# Editing a nanobody against the PH domain of bovine PLEKHO1

Our target was the PH domain of Pleckstrin homology domain-containing family O member 1, from Bos taurus.

Target sequence: PPEKVGWVRKFCGKGIFREIWKNRYVVLKGDQLYISEKEVKDEKNIQEVFDLSDYEKCEELRKSKSRSKKNHSKFTLAHSKQPGNTAPNLIFLAVSPEEKESWINALNSAIT

Starting nanobody, numbered sequentially along the chain: EVQLVESGGGLVQAGGSLRLSCVASGIDFSTSWLAWYRQPPGNERDWVATINGDYAYYADSVKGRFTVSRDNAKNTLYLQMNSLEPEDTATYYCWDFDSDIWGQGTLVTVSS

Structure prediction before any mutation:
């Protein structure tokens, strides 16, 4: 069974007037992170797979210009800075500050 | 224009129940992350519950006592609060994550 699952908003780039955040279901299992548009009950519905060996840490937002409560739910899975690593940083918004902390703990535990 | 209007607050004795309502307009109600926050006197707004589709999430302090739900046909978000304690005294706000818009709040006072 997976270590943690849940819905997040995933940063998908910047539009002309605002950032693009998309609803994503995330499954942490072993050292792999599976991301999909729908709740996955079948591996065939998985859209993206990330290997946590490409990542060095998961951390909360350190500085923000906005007072929005969204910032209390933001966390980043940061790629390792080794040569040849093409994995992107992954930026998420959790459903709550408590869920953000739960994700940070789970991802950091899985990285080690 | 996004508008959120809370109602249902009032004075209730400890152990009692209340149901709060939040009527929304100007949002895609079925796809939005909708949340309840509360602001106890003299404190910051604290997260209470979030609903995303069929998924509901709760702060530890309210789990088992509060239930968030929604009626998409009426564009209404609900918070059923049972086994109320004096510590639940606060102004309760609904919040639309995507627009970052808050209602004006409804006051809940729980007497001992």
């Amino acid at each position: 069974p997976p270590e943690k699952v849940g819905w997040v908003r995933k940063f998908c780039g910047k539009g002309i007037f605002r950032e693009i955040w998309k609803n994503r279901y995330v499954v942490l299992k072993g050292d792999q992170l599976y991301i999909s548009e729908k709740e996955v009950k079948d591996e065939k519905n998985i859209q993206e797979v990330f290997d946590l060996s490409d990542y060095e840490k998961c951390e909360e937002l350190r500085k923000s210009k906005s007072r929005s409560k969204k910032n209390h739910s933001k966390f980043t899975l940061a790629h390792s800075k080794q040569p040849g690593n093409t994995a992107p940083n992954l930026i998420f918004l959790a459903v709550s500050p408590e869920e953000k902390e739960s994700w940070i703990n789970a991802l950091n535990s899985a990285i080690t | 224009e996004v508008q959120l209007v809370e109602s249902g607050g009032g004075l209730v004795q400890a152990g009692g129940s209340l149901r709060l309502s939040c009527v929304a307009s100007g949002i895609d109600f079925s796809t939005s992350w909708l949340a309840w926050y509360r602001q106890p006197p003299g404190n910051e707004r604290d997260w209470v519950a979030t609903i995303n589709g069929d998924y509901a999430y709760y702060a530890d302090s309210v789990k088992g006592r509060f239930t968030v739900s929604r009626d998409n046909a009426k564009n209404t978000l609900y918070l059923q609060m049972n086994s109320l304690e004096p510590e639940d005294t606060a102004t309760y706000y609904c919040w639309d994550f995507d627009s970052d818009i808050w209602g004006q709040g409804t006051l809940v006072t729980v007497s001992s």

Every structure and binding outcome here came from computation, and none was measured.

## Round 1: D98N

Let's begin in the binder's CDR3, where D98 formed a salt bridge with target R9 and a backbone hydrogen bond with target K70. With asparagine there, the modelled interaction became much weaker than in the starting design.

No reliable binding pose emerged. Asparagine has nearly the shape of aspartate without its charge, so the lost salt bridge was the likely cause. The starting design stayed the running best.

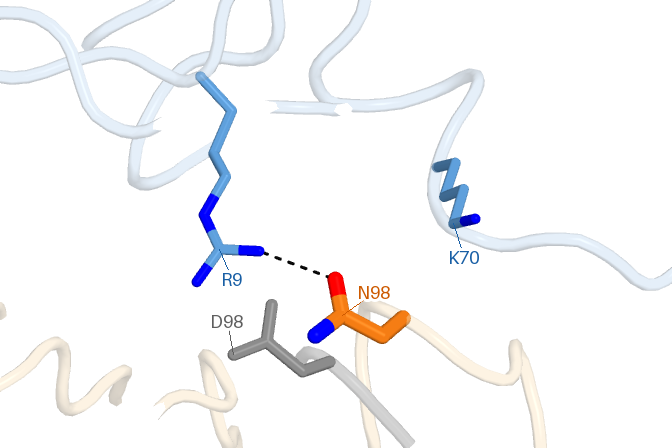
D98N is shown with the old side chain in gray, the new one in orange, and target R9 and K70 in blue. The close-ups each come from a single predicted structure, whose polar contacts are dashed; a bond that most other predictions lack is treated as absent in the text.

## Round 2: D100E

Two residues along, binder D100, which hydrogen-bonded to target S68, became glutamate. This design was predicted to bind better and became the running best.

E100 kept that bond and also rested against target K70, plausibly because an extra methylene gave the acid more reach. Elsewhere, binder Y57 gained a hydrogen bond to the target's W7 backbone, while binder F97 lost its backbone bond to K70.

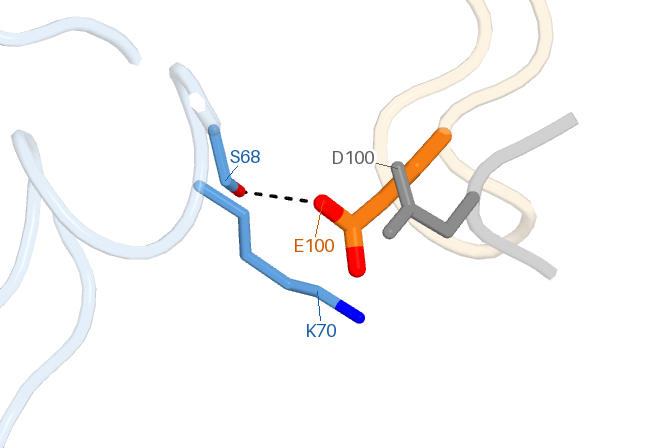
D100E appears beside target S68 and K70.

## Round 3: Y57R

Over in CDR2, binder Y57 lay against target V95 as well as bonding to the W7 backbone. Arginine in its place made the modelled interaction far weaker, and the edit was dropped.

R57 kept only the V95 contact, and binder Y55 lost its hold on target E39, though a few contacts formed elsewhere. A long, positively charged side chain may have suited this partly nonpolar spot poorly.

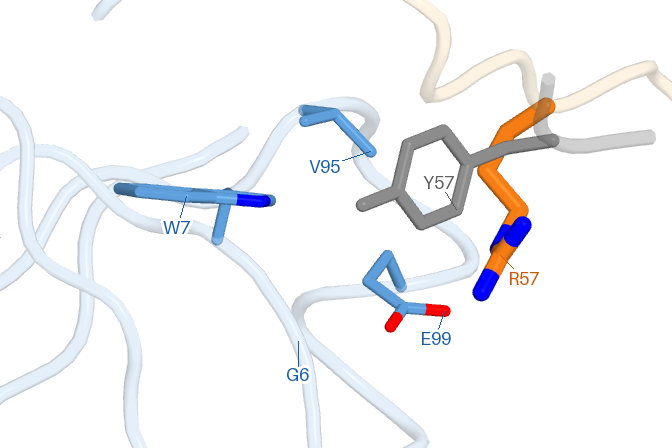
Y57R is drawn with target G6, W7, V95 and E99.

## Round 4: Y57Q

The same tyrosine, touching target W7 and V95, was next changed to glutamine. The modelled interaction got stronger, so Y57Q joined D100E in the running best.

Q57 also kept V95 and lost the W7 bond, so that loss alone could not explain arginine's result. Binder W47, in the framework, gained contact with target V95 and a backbone hydrogen bond to target E98. Perhaps a smaller, neutral residue let this neighboring surface settle.

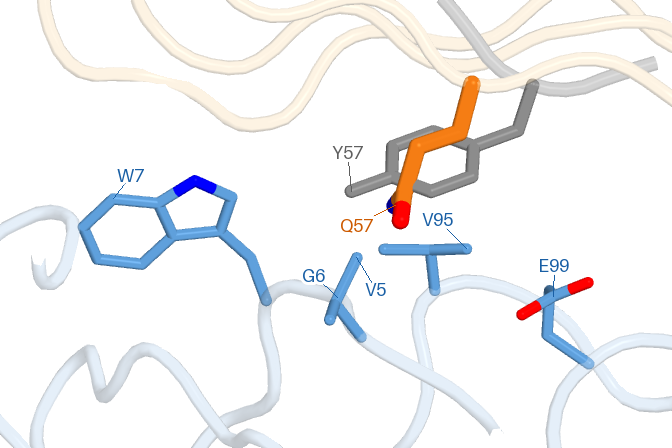
Target V5, G6, W7, V95 and E99 surround Y57Q.

## Round 5: Y55E

Nearby in CDR2, binder Y55 leaned on target W7 and E39. With glutamate substituted, the design was predicted to bind much worse than the running best.

E55 made no lasting contact with the target. The edit probably cost ring packing against W7, and may have added repulsion from the acidic E39.

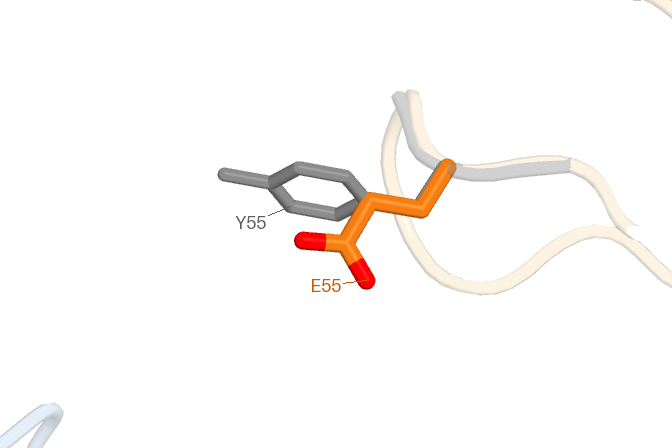
Y55E is shown with the old binder laid onto the new pose and no target residue near enough to draw.

## Round 6: F97H

Back in CDR3, histidine replaced binder F97, which sat against target K70, L93 and V95. The modelled interaction weakened sharply.

H97 retained K70 and L93 but lost V95, and among other shifts, binder W33 came away from target W7. A smaller, more polar ring seemed a poor match for this largely hydrophobic patch.

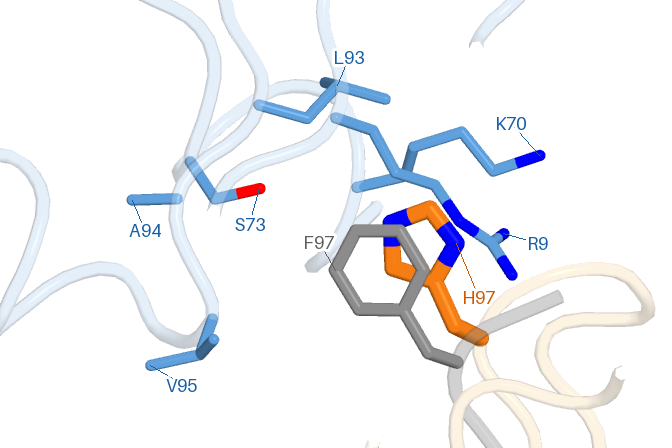
F97H is pictured with nearby target residues, including K70, L93 and V95.

## Round 7: D98S

What about serine at binder D98, the partner of target R9 and K70? This variant was predicted to bind far worse than the running best.

It could not be placed on the target with confidence. Serine can hydrogen-bond, but like asparagine it presumably could not replace the charge facing R9.

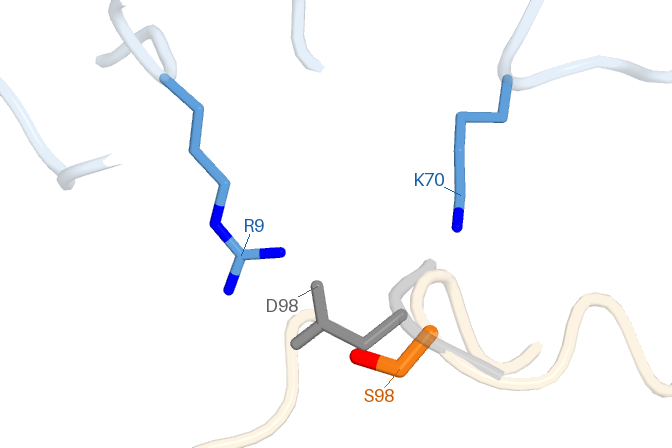
D98S appears next to target R9 and K70.

## Round 8: F97L

Here leucine took over from binder F97, the ring touching target K70, L93 and V95. The result was a much weaker modelled interaction.

There was no dependable pose to inspect. Since leucine is also hydrophobic, the site may have needed phenylalanine's broad, flat shape as well.

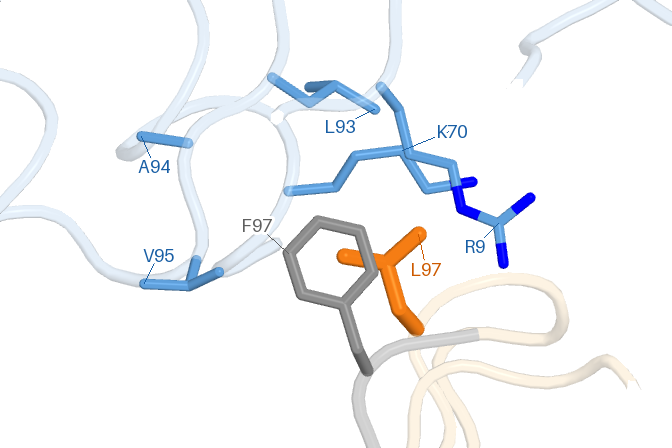
F97L is shown among target R9, K70, L93, A94 and V95.

## Round 9: E100Y

Binder E100, bonded to target S68 and resting on K70, was changed to tyrosine. Predicted binding was far worse, and the running best kept its glutamate.

The complex was too uncertain to read contacts from. Both acids had been accommodated here, which suggested that a bulky, neutral ring fitted badly beside this lysine-rich target loop.

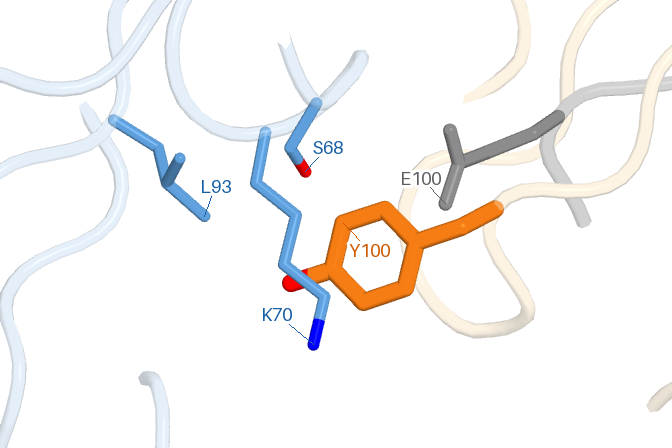
Target S68, K70 and L93 frame E100Y.

## Round 10: F97P

Now picture proline at binder F97, where the ring met target K70, L93 and V95. The modelled interaction got much weaker.

No trustworthy pose was found. Proline removed the aromatic surface, and its constrained backbone may also have distorted CDR3.

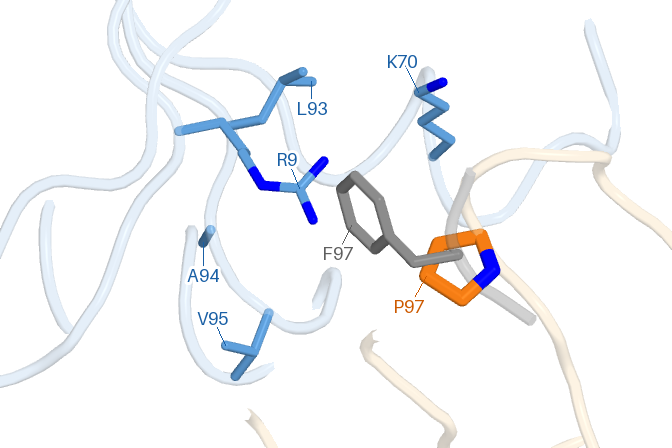
The F97P variant is laid onto the earlier design's pose, with target R9, K70, L93, A94 and V95.

## Round 11: N52V

In CDR2, binder N52 only grazed target W7 and N23. With valine there, the design was predicted to bind better, and the running best now carried N52V, Y57Q and D100E.

V52 packed against target W7. Binder Q57 gained hydrogen bonds to the target's W7 backbone and E99, and binder W33 reached target N23. A compact nonpolar group probably matched the tryptophan ring better than the amide had.

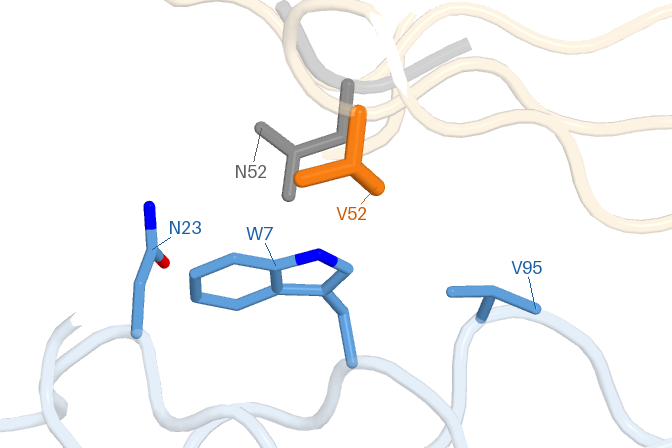
N52V is drawn beside target W7, N23 and V95.

## Round 12: W33H

That brings us to CDR1, where binder W33 spanned target W7, V8, R9, N23 and V95. Changing it to histidine left the modelled interaction far weaker.

H33 touched only V95. Binder V52 also lost target W7, and binder F97 lost target V95. The large indole had apparently both covered this surface and supported its neighbors' packing.

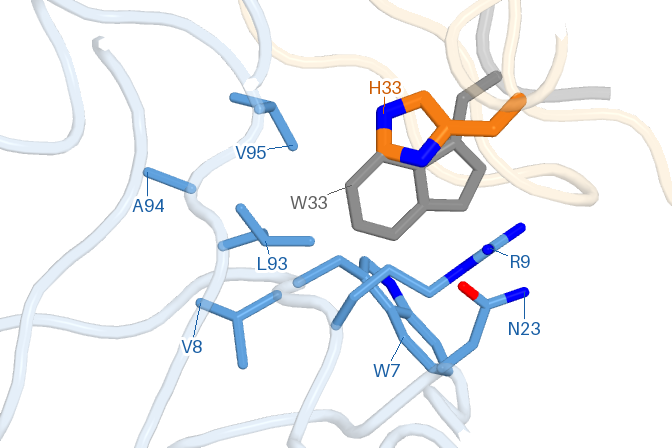
W33H appears with target residues including W7, V8, R9, N23 and V95.

## Round 13: D98V

Valine was next put in place of binder D98, with its salt bridge to target R9 and backbone bond to K70. The design was predicted to bind much worse.

As with asparagine and serine, no convincing pose appeared. These different side chains all lacked a negative charge, which strengthened the inference that the pairing with R9 mattered.

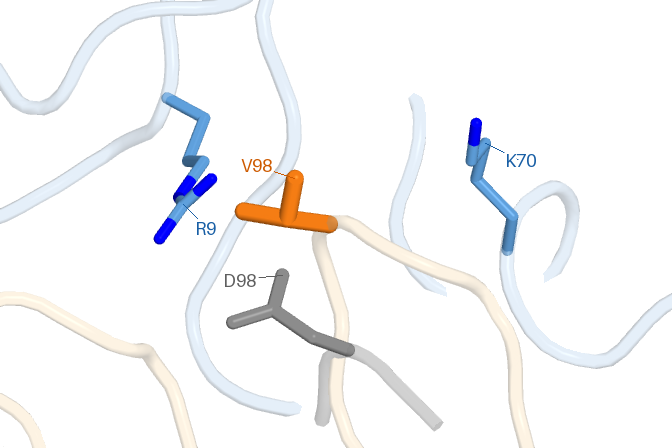
D98V is pictured with target R9 and K70.

## Round 14: V52H

Binder V52, lying against target W7, became histidine. The modelled interaction was essentially unchanged, and valine stayed in the running best.

H52 still touched W7, although binder Q57 lost its bond to that residue's backbone and binder W47 left target E99. Contact between the rings may have offset those losses.

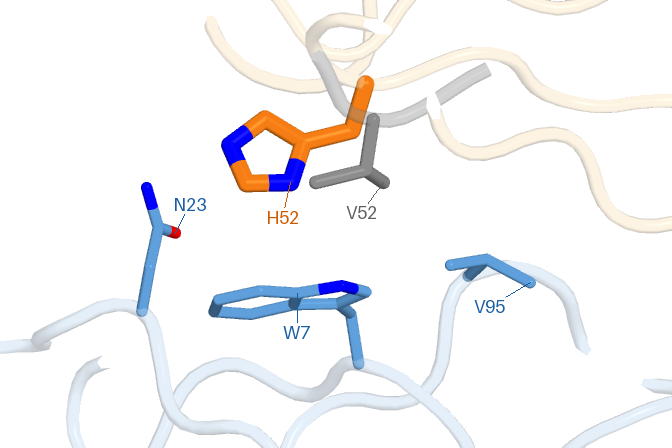
Target W7, N23 and V95 accompany V52H.

## Round 15: V52L

The same valine against target W7 was then exchanged for leucine. Compared with the running best, predicted binding was far worse.

L52 contacted target W7 and N23, while binder W33 lost N23 and binder W47 lost its backbone bond to target E98. Size alone was an unlikely reason, since histidine had been tolerated. Leucine's longer, nonplanar shape may have nudged W33, but the contacts did not clearly explain so large a drop.

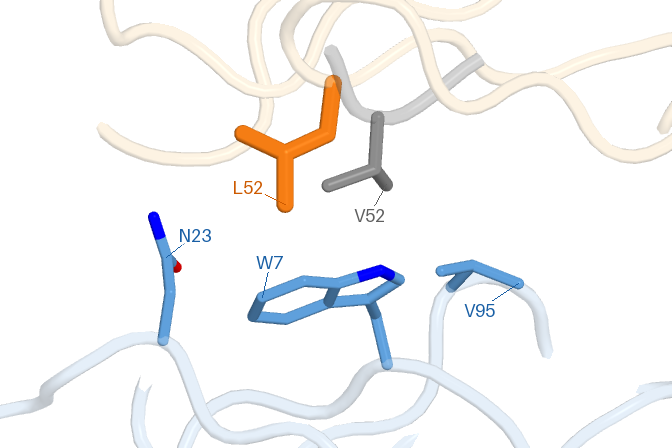
V52L is shown near target W7, N23 and V95.

## Round 16: Y55W

Tryptophan replaced binder Y55, which by now touched target W7, Y25 and E39. The design was predicted to bind about as well as before, and the running best kept tyrosine.

W55 lay against target G6 and W7, while binder Q57 lost its W7 bond and shifted its packing from target V95 to E99. Set beside the glutamate result, this suggested that either aromatic ring could supply the contact with W7.

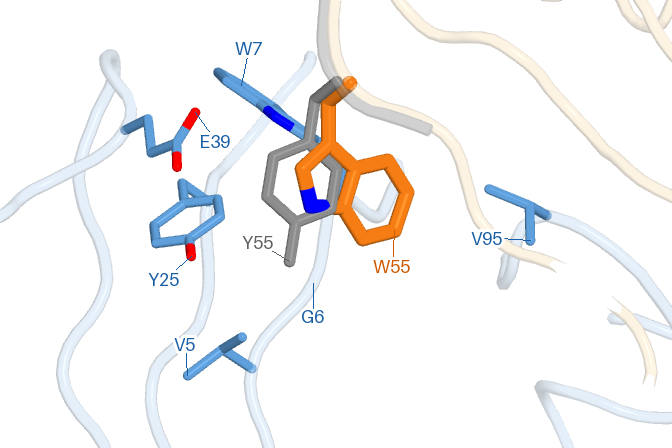
Y55W is drawn with target residues including G6, W7, Y25 and E39.

## N52V, Y57Q and D100E together

The best design overall carried these three edits. It had a confidently modelled interface and was predicted to bind far better than the starting nanobody.

Final sequence: EVQLVESGGGLVQAGGSLRLSCVASGIDFSTSWLAWYRQPPGNERDWVATIVGDYAQYADSVKGRFTVSRDNAKNTLYLQMNSLEPEDTATYYCWDFDSEIWGQGTLVTVSS

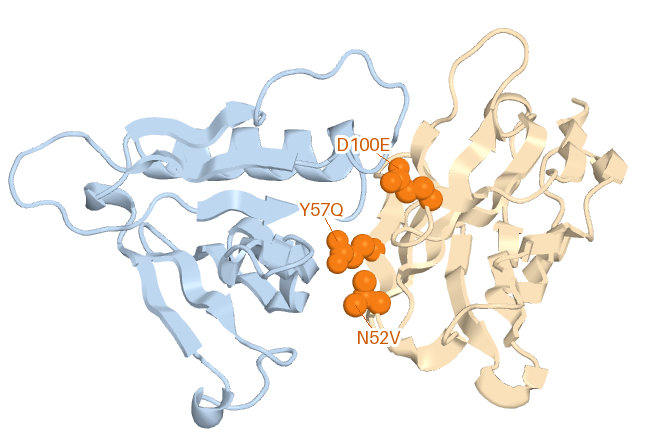
The whole final complex shows the target in pale blue, the binder in pale orange, and the side chains changed from the start as orange spheres.

So what did this target want from a binder? The predictions favored large aromatics over its strands and the adjoining V95: binder W33 across target W7 to R9, binder F97 against target K70, L93 and V95, and tyrosine or tryptophan at binder position 55 against target W7. They also favored acids in CDR3, with D98 facing target R9 and the longer glutamate at position 100 reaching target S68 and K70.

In CDR2, they preferred valine or histidine at position 52 and neutral glutamine at 57. Binder Y37, R45, W95 and W102 met target K69, and binder W47 and T50 lay by target V95, but those positions went untested.

The edits to avoid, by these predictions, were those that removed the acid at binder position 98, shrank or removed the rings at 33 and 97, or introduced leucine at 52, glutamate at 55, arginine at 57 or tyrosine at 100.